Engineer: The target is a TraR/DksA family transcriptional regulator from Actinomycetota, possibly one domain of it.

Target sequence: MDQATLDELRSQLEGERAQHIELLDEYGADPYSDEVKNLDIGNDGFADSAQATEERSELLGQIDAARHRVQQIDTALAQMDEGSYGICEDCGDQIQAARLEVRPLSVKCVDCAAKAG

The starting design is a 72-residue minibinder: GEEEEEEEEDDKNLVKLIQIVKAFPGELSEAELDALVREYPLEPGNRELLIAFLLRWRRRMRRRRRRRSSSQ

The two are predicted to dock like this:
């Protein structure tokens, strides 16, 4: 993969990371721990506790997804710094640049992903 | 398993389309893009990824053309 393409992907991932960090900060959630400061929304003890429980569960899911994405991006950025970004975890070949253009967090080349089922 | 196999074939189509776009010597017309997607069909999720890539690719190519024009 040429350096210009790698630089574009790095910039793209850094922007996505910032968006997820902003989301986590909005809810007082730490990107690297399970601590959440202001997650009492909808847990007021009213008779409609089933709806409040569902809303809380959806928010926790969004927070967990954002944390996972930040961790994946951090791993990819570190690999870019080390020169190991885009190496298939199954066969050790380079992942196709075109695949990384649309799935920059891919850890398997398209062929190994197909074999995994 | 059959759903997973179709999804993985769809990823191969997406990769092929990206390779063709990056190799194309100019801007693809809407008709050219429609013909390519007809030859390499995509599920809606991967179609969204192609569209997002095309927007980023156009901006990347426009930046490169502007740099050449102003780097006298």
């Amino acid at each position: 993969m040429d350096q210009a393409t790698l630089d574009e992907l790095r910039s793209q991932l850094e922007g996505e990371r910032a968006q997820h960090i902003e989301l986590l900060d909005e809810y007082g959630a730490d990107p690297y721990s399970d601590e959440v400061k202001n997650l009492d929304i909808g847990n007021d003890g009213f008779a409609d506790s089933a709806q409040a429980t569902e809303e809380r569960s959806e928010l926790l899911g969004q927070i967990d997804a954002a944390r996972h994405r930040v961790q994946q991006i951090d791993t990819a950025l570190a690999q870019m710094d080390e020169g190991s970004y885009g190496i298939c975890e199954d066969c050790g070949d380079q992942i196709q640049a075109a695949r990384l253009e649309v799935r920059p967090l891919s850890v398997k080349c398209v062929d190994c992903a197909a074999k995994a089922g | 398993g059959e759903e997973e196999e179709e999804e993985e074939e769809d990823d191969k189509n997406l990769v092929k389309l990206i390779q063709i776009v990056k190799a194309f010597p100019g801007e693809l017309s809407e008709a050219e893009l429609d013909a390519l997607v007809r030859e390499y069909p995509l599920e809606p999720g991967n179609r969204e990824l192609l569209i997002a890539f095309l927007l980023r690719w156009r901006r990347r190519m426009r930046r490169r053309r502007r740099r050449r024009s102003s780097s006298q």

Where does it sit?

Analyst: The site combines the target's helical Ala97 to Val102 stretch, the flanking loop residues Gln96 and Arg103, and patches near both termini. The binder meets it with helices 1 and 3. All structures and outcomes here are computed, with binding judged by a model's interface score rather than measured.

Engineer: What does D11W do in helix 1?

Analyst: The modelled interaction gets much weaker. The binder's Asp11 forms salt bridges with the target's Arg99 and Arg103, whereas the tryptophan candidate has no reliable pose. Trading a small carboxylate for a neutral ring probably forfeits that pairing.

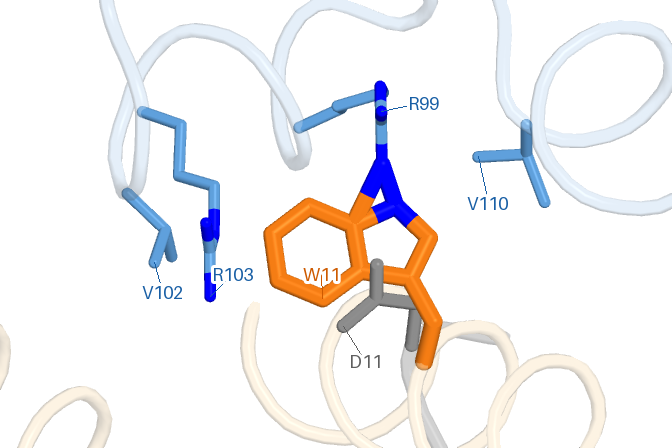
D11W near the target's Arg99 and Arg103, with the old side chain gray, the new one orange and target residues blue. Dashes in these pictures mark polar contacts in a single prediction; the description keeps to bonds found in a majority of the models.

Engineer: And L49F, in helix 3?

Analyst: It underperforms badly in silico. The binder's Leu49 only grazes the target's Val102 and Arg103, yet phenylalanine leaves the placement uncertain. There may be too little room for a ring.

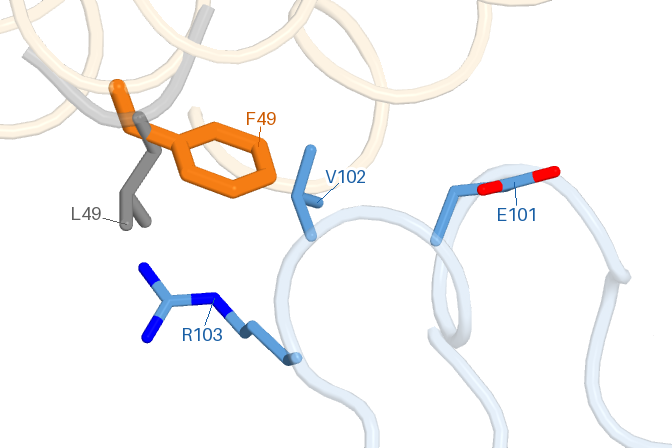
L49F laid onto the earlier pose, beside the target's Val102 and Arg103.

Engineer: How does I18V fare in helix 1?

Analyst: It is superior by the score and becomes the parent sequence. The binder's Ile18 rests against the target's Ala98, Glu101 and Val102; valine keeps the first two. The binder's Lys12 also leaves the target's Val110. Lost contacts don't explain a gain, though a smaller side chain may fit more comfortably.

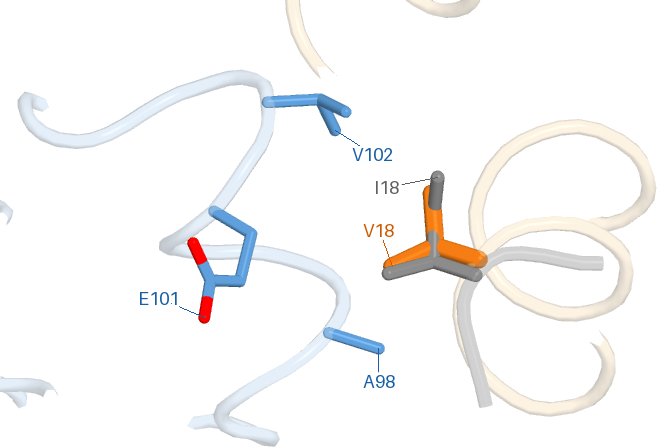
I18V with the target's Ala98, Glu101 and Val102.

Engineer: What about E9D/L49F/F53L?

Analyst: By the model, it is far less likely to bind, and no dependable pose emerges. The binder's Glu9 has no lasting contact, but its Phe53, in helix 3, lies against the target's Glu101 and Val102. Losing that ring may hurt, although L49F is already damaging alone.

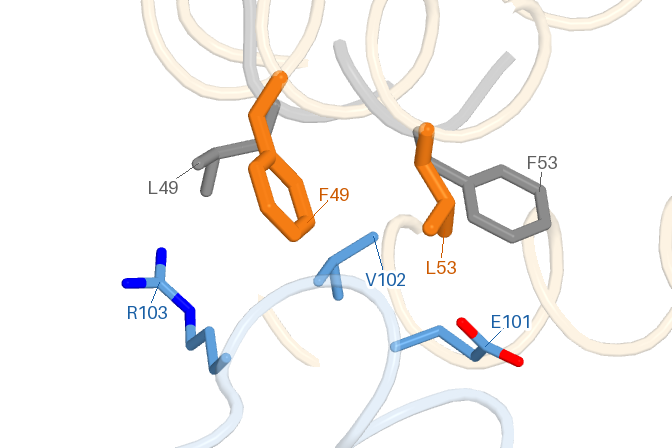
F53L and L49F laid onto the earlier pose, near the target's Glu101, Val102 and Arg103.

Engineer: And E7R/L49M?

Analyst: This candidate is far inferior by the score and has no settled placement. The binder's Glu7, in helix 1, holds no steady contact, so suspicion falls on replacing its branched Leu49 with a longer chain, but the mutations aren't separated.

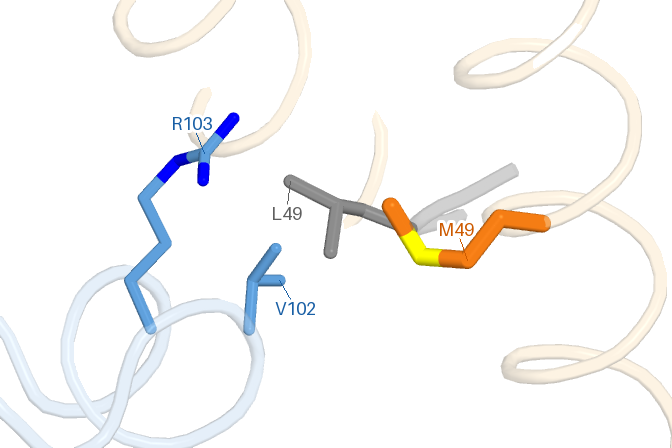
L49M beside the target's Val102 and Arg103.

Engineer: What happens with E8V/E9Q/R64E?

Analyst: It performs about the same in silico, so the parent sequence stays. The binder's Val8 meets the target's Ala114, where glutamate now has no steady contact. Position 9 stays free, and position 64, in helix 3, loses a faint touch on the target's Ala4. The binder's Lys12 and Leu49 gain packing on the target's Val110 and Arg103 respectively, without net benefit.

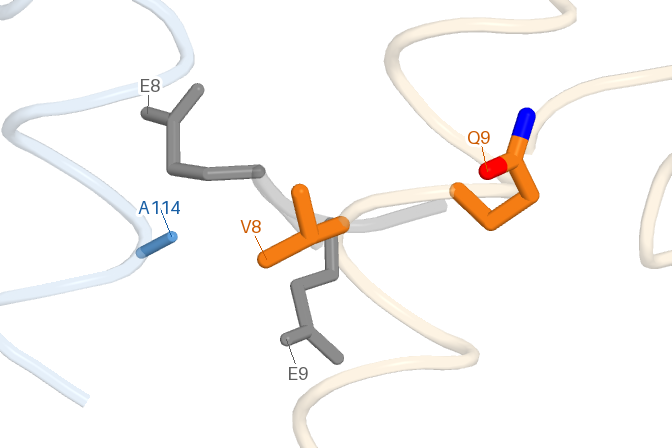
E8V and E9Q with the target's Ala114, the old binder laid onto the new pose.

Engineer: And R56E/R64Q, both in helix 3?

Analyst: The modelled interaction weakens. The binder's Arg56 packs and hydrogen-bonds with the target's Gln12, and also bonds to the backbone of its Glu101. Glutamate gives these up and puts negative charge near the target's Glu8. That is the likelier cause, since the binder's Arg64 loses only a marginal contact.

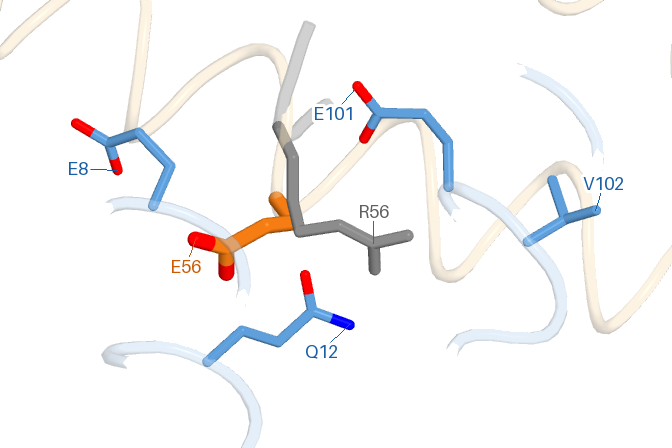
R56E with the target's Glu8, Gln12 and Glu101.

Engineer: How about E5Q/E8L/N46L?

Analyst: It underperforms heavily in silico, with no trustworthy pose. Neither binder glutamate has a steady contact, but its Asn46, in helix 3, hydrogen-bonds to the target's Arg103. Leucine's side chain cannot, which is a plausible but unisolated cause.

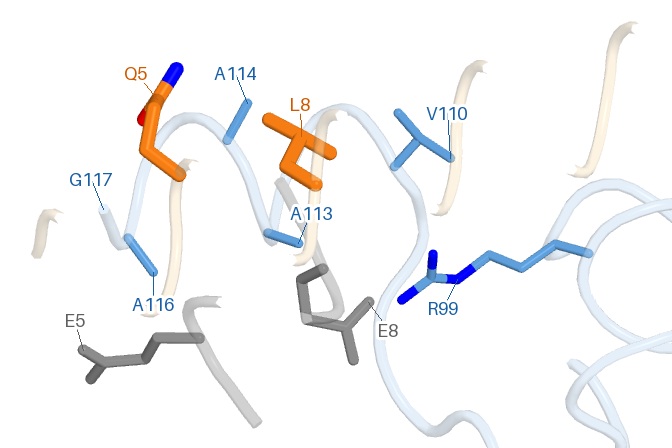
E8L and E5Q near the target's Val110, Ala114 and Gly117.

Engineer: What does Q19N do in helix 1?

Analyst: The score is essentially unchanged, and the mutation isn't kept. The binder's Gln19 leans on the target's Ala98, which the shorter asparagine just brushes. Meanwhile the binder's Leu49 settles against the target's Arg103, perhaps compensating.

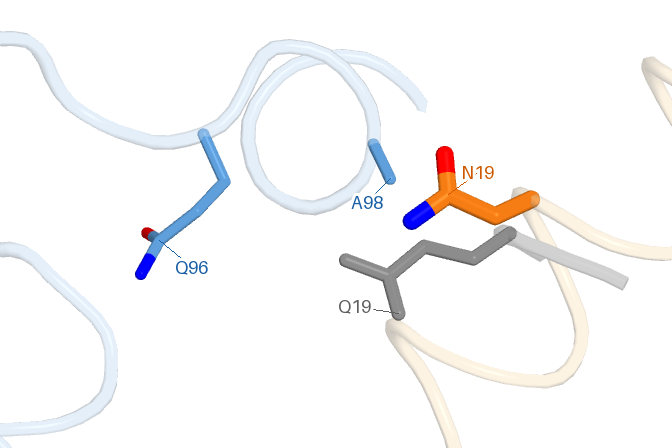
Q19N with the target's Gln96 and Ala98.

Engineer: And E5R/L14K, in the same helix?

Analyst: The model finds it much less likely to bind and cannot place it reliably. The binder's Glu5 has no lasting partner, while its Leu14 covers the target's Val102. Lysine would bring charge to that nonpolar spot, near the target's positive Arg103, making it the main suspect.

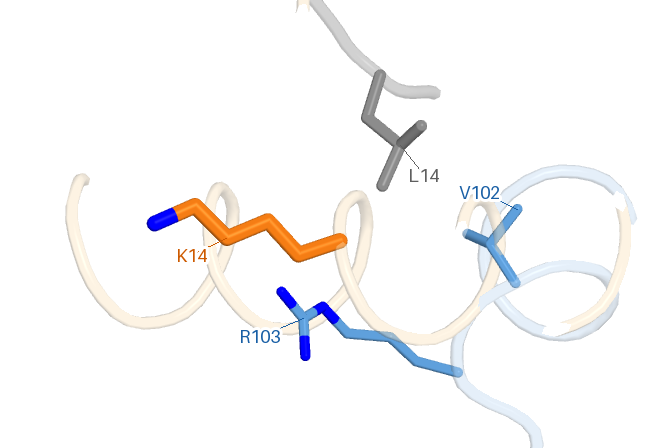
L14K laid onto the earlier pose, beside the target's Val102 and Arg103.

Engineer: What about E4R/K22R, also in helix 1?

Analyst: The modelled interaction gets stronger, and this becomes the parent sequence. The binder's Arg22 keeps lysine's packing and salt bridge with the target's Glu101 and adds a hydrogen bond to its Thr5, as a guanidinium's extra donors allow. The binder's Arg4 skims the target's Gly117, where glutamate had no steady contact, and its Arg60 gains a salt bridge to the target's Glu8. Either mutation could contribute.

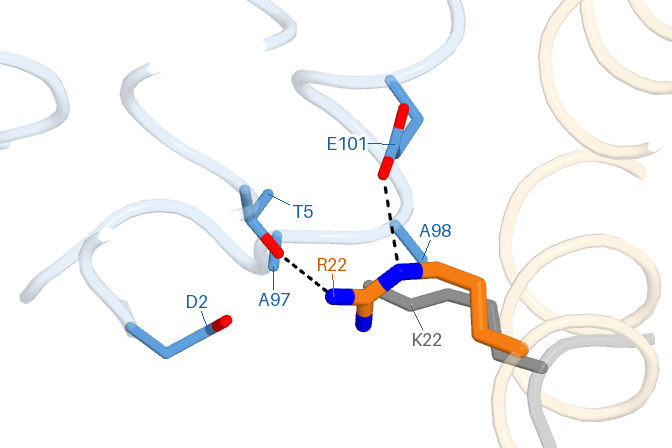
K22R with the target's Thr5, Ala98 and Glu101.

Engineer: How does F53I fare?

Analyst: By the score it is far inferior. Without the binder's Phe53 on the target's Glu101 and Val102, the pose becomes uncertain. Isoleucine is also hydrophobic, so the ring's breadth and shape seem to matter.

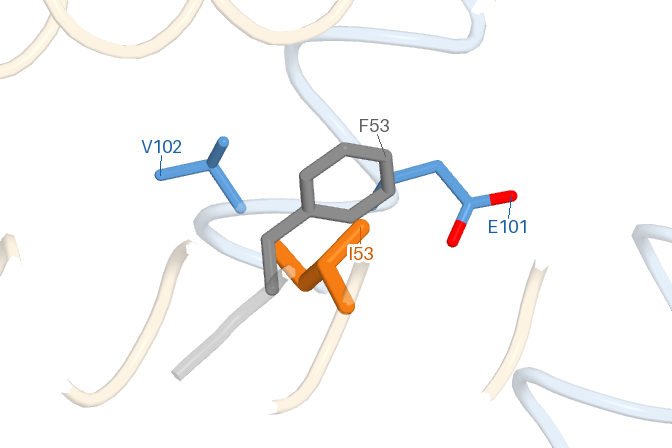
F53I beside the target's Glu101 and Val102.

Engineer: And R60W, in helix 3?

Analyst: The candidate underperforms by a wide margin in silico. Tryptophan still packs on the target's Glu8, but loses arginine's salt bridges to that residue and Glu101. The binder's Arg63 loses its bridge to the target's Glu8 too. This acidic patch apparently needs positive charge.

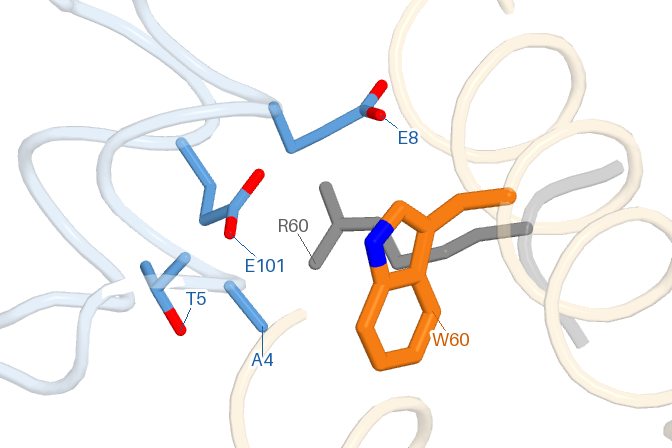
R60W with the target's Glu8 and Glu101.

Engineer: What happens with F53R/R60Y?

Analyst: Predicted binding becomes much less likely, with no convincing pose. The binder gives up both its ring on the target's Val102 and its charge between the target's Glu8 and Glu101. Either loss might suffice, given the single mutations at these positions.

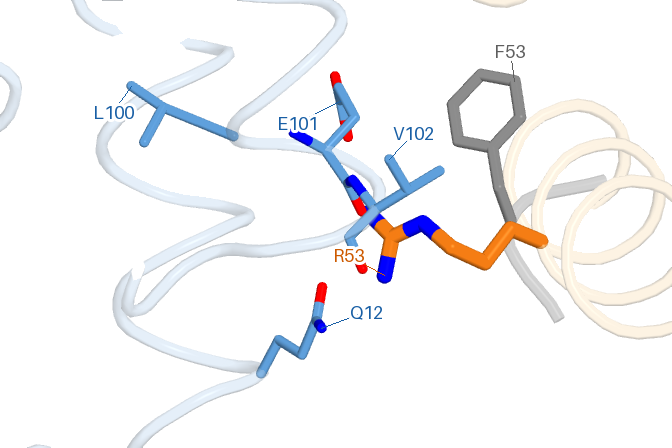
F53R laid onto the earlier pose, near the target's Gln12, Glu101 and Val102.

Engineer: And V15W/R64F?

Analyst: The modelled interaction is far weaker and the placement unreliable. The binder's Val15, in helix 1, nestles against the target's Arg99, where tryptophan may be too large. The binder's Arg64 is peripheral, though phenylalanine there cannot be cleared of blame.

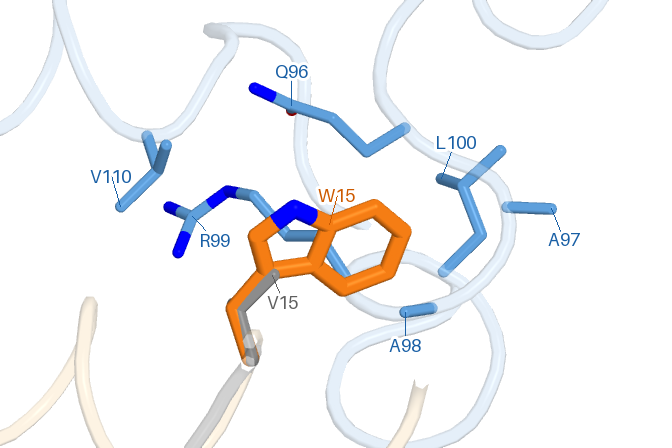
V15W laid onto the earlier pose, near the target's Ala98, Arg99 and Val110.

Engineer: What about D10S/G45P/R68A?

Analyst: It outperforms the parent sequence in silico and replaces it. Binder position 10, in helix 1, and positions 45 and 68, in helix 3, have no steady target contact before or after. The binder's Arg60 even loses its bridge to the target's Glu8, so contacts don't explain the gain. Proline might stiffen the start of helix 3, but that is conjecture.

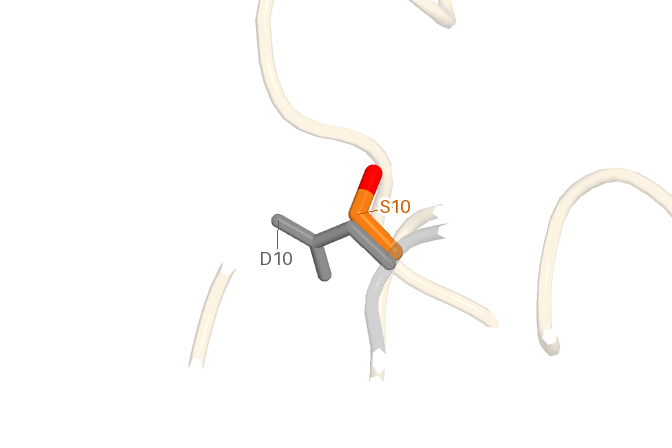
D10S, with no target residue close enough to be drawn.

Engineer: And N46L/F53Q/R60L?

Analyst: That candidate is greatly inferior by the score, with no credible pose. It removes the hydrogen-bonding amide facing the target's Arg103, the ring on its Val102 and the charge paired with its Glu101. Their separate costs can't be told apart.

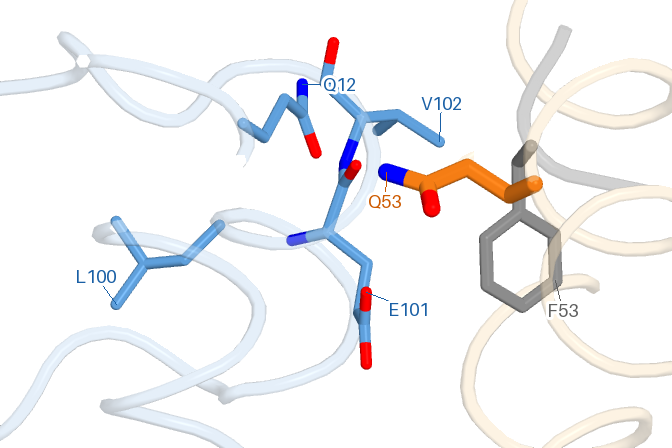
F53Q laid onto the earlier pose, near the target's Gln12, Glu101 and Val102.

Engineer: Which design comes out best overall?

Analyst: The one carrying E4R/D10S/I18V/K22R/G45P/R68A. By the model it is far more likely to bind than the start, and its interface is confidently predicted.

Final sequence: GEEREEEEESDKNLVKLVQIVRAFPGELSEAELDALVREYPLEPPNRELLIAFLLRWRRRMRRRRRRASSSQ

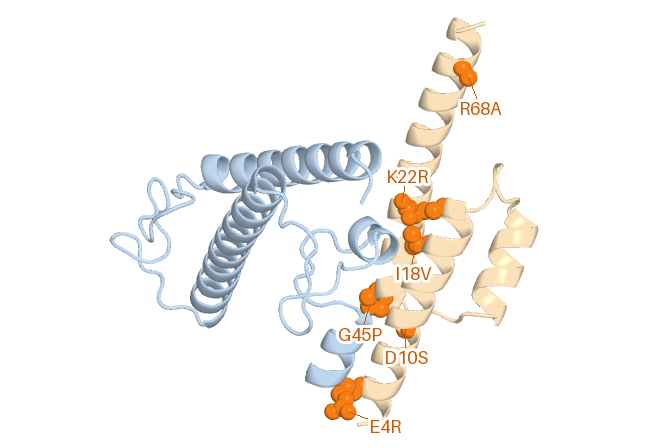
The final complex, target pale blue and binder pale orange, with side chains that differ from the start as orange spheres.

Engineer: What does this target want from a binder?

Analyst: The predictions favor a close-fitting nonpolar center around the target's Ala98 to Arg103: the binder's aromatic Phe53, Leu14 and Leu49, and compact Val15 and Val18. Around it, they favor the binder's acidic Asp11 and polar Asn46 facing the target's Arg103, and arginines at binder positions 22, 56, 60 and 63 facing the target's Thr5, Glu8, Gln12 and Glu101.

Single mutations argue against bulky rings at binder positions 11, 49 and 60, and against isoleucine at 53. Less certainly, since the evidence comes from combined mutations, the predictions disfavor bulk at 15, positive charge at 14, negative charge at 56 and loss of the amide at 46.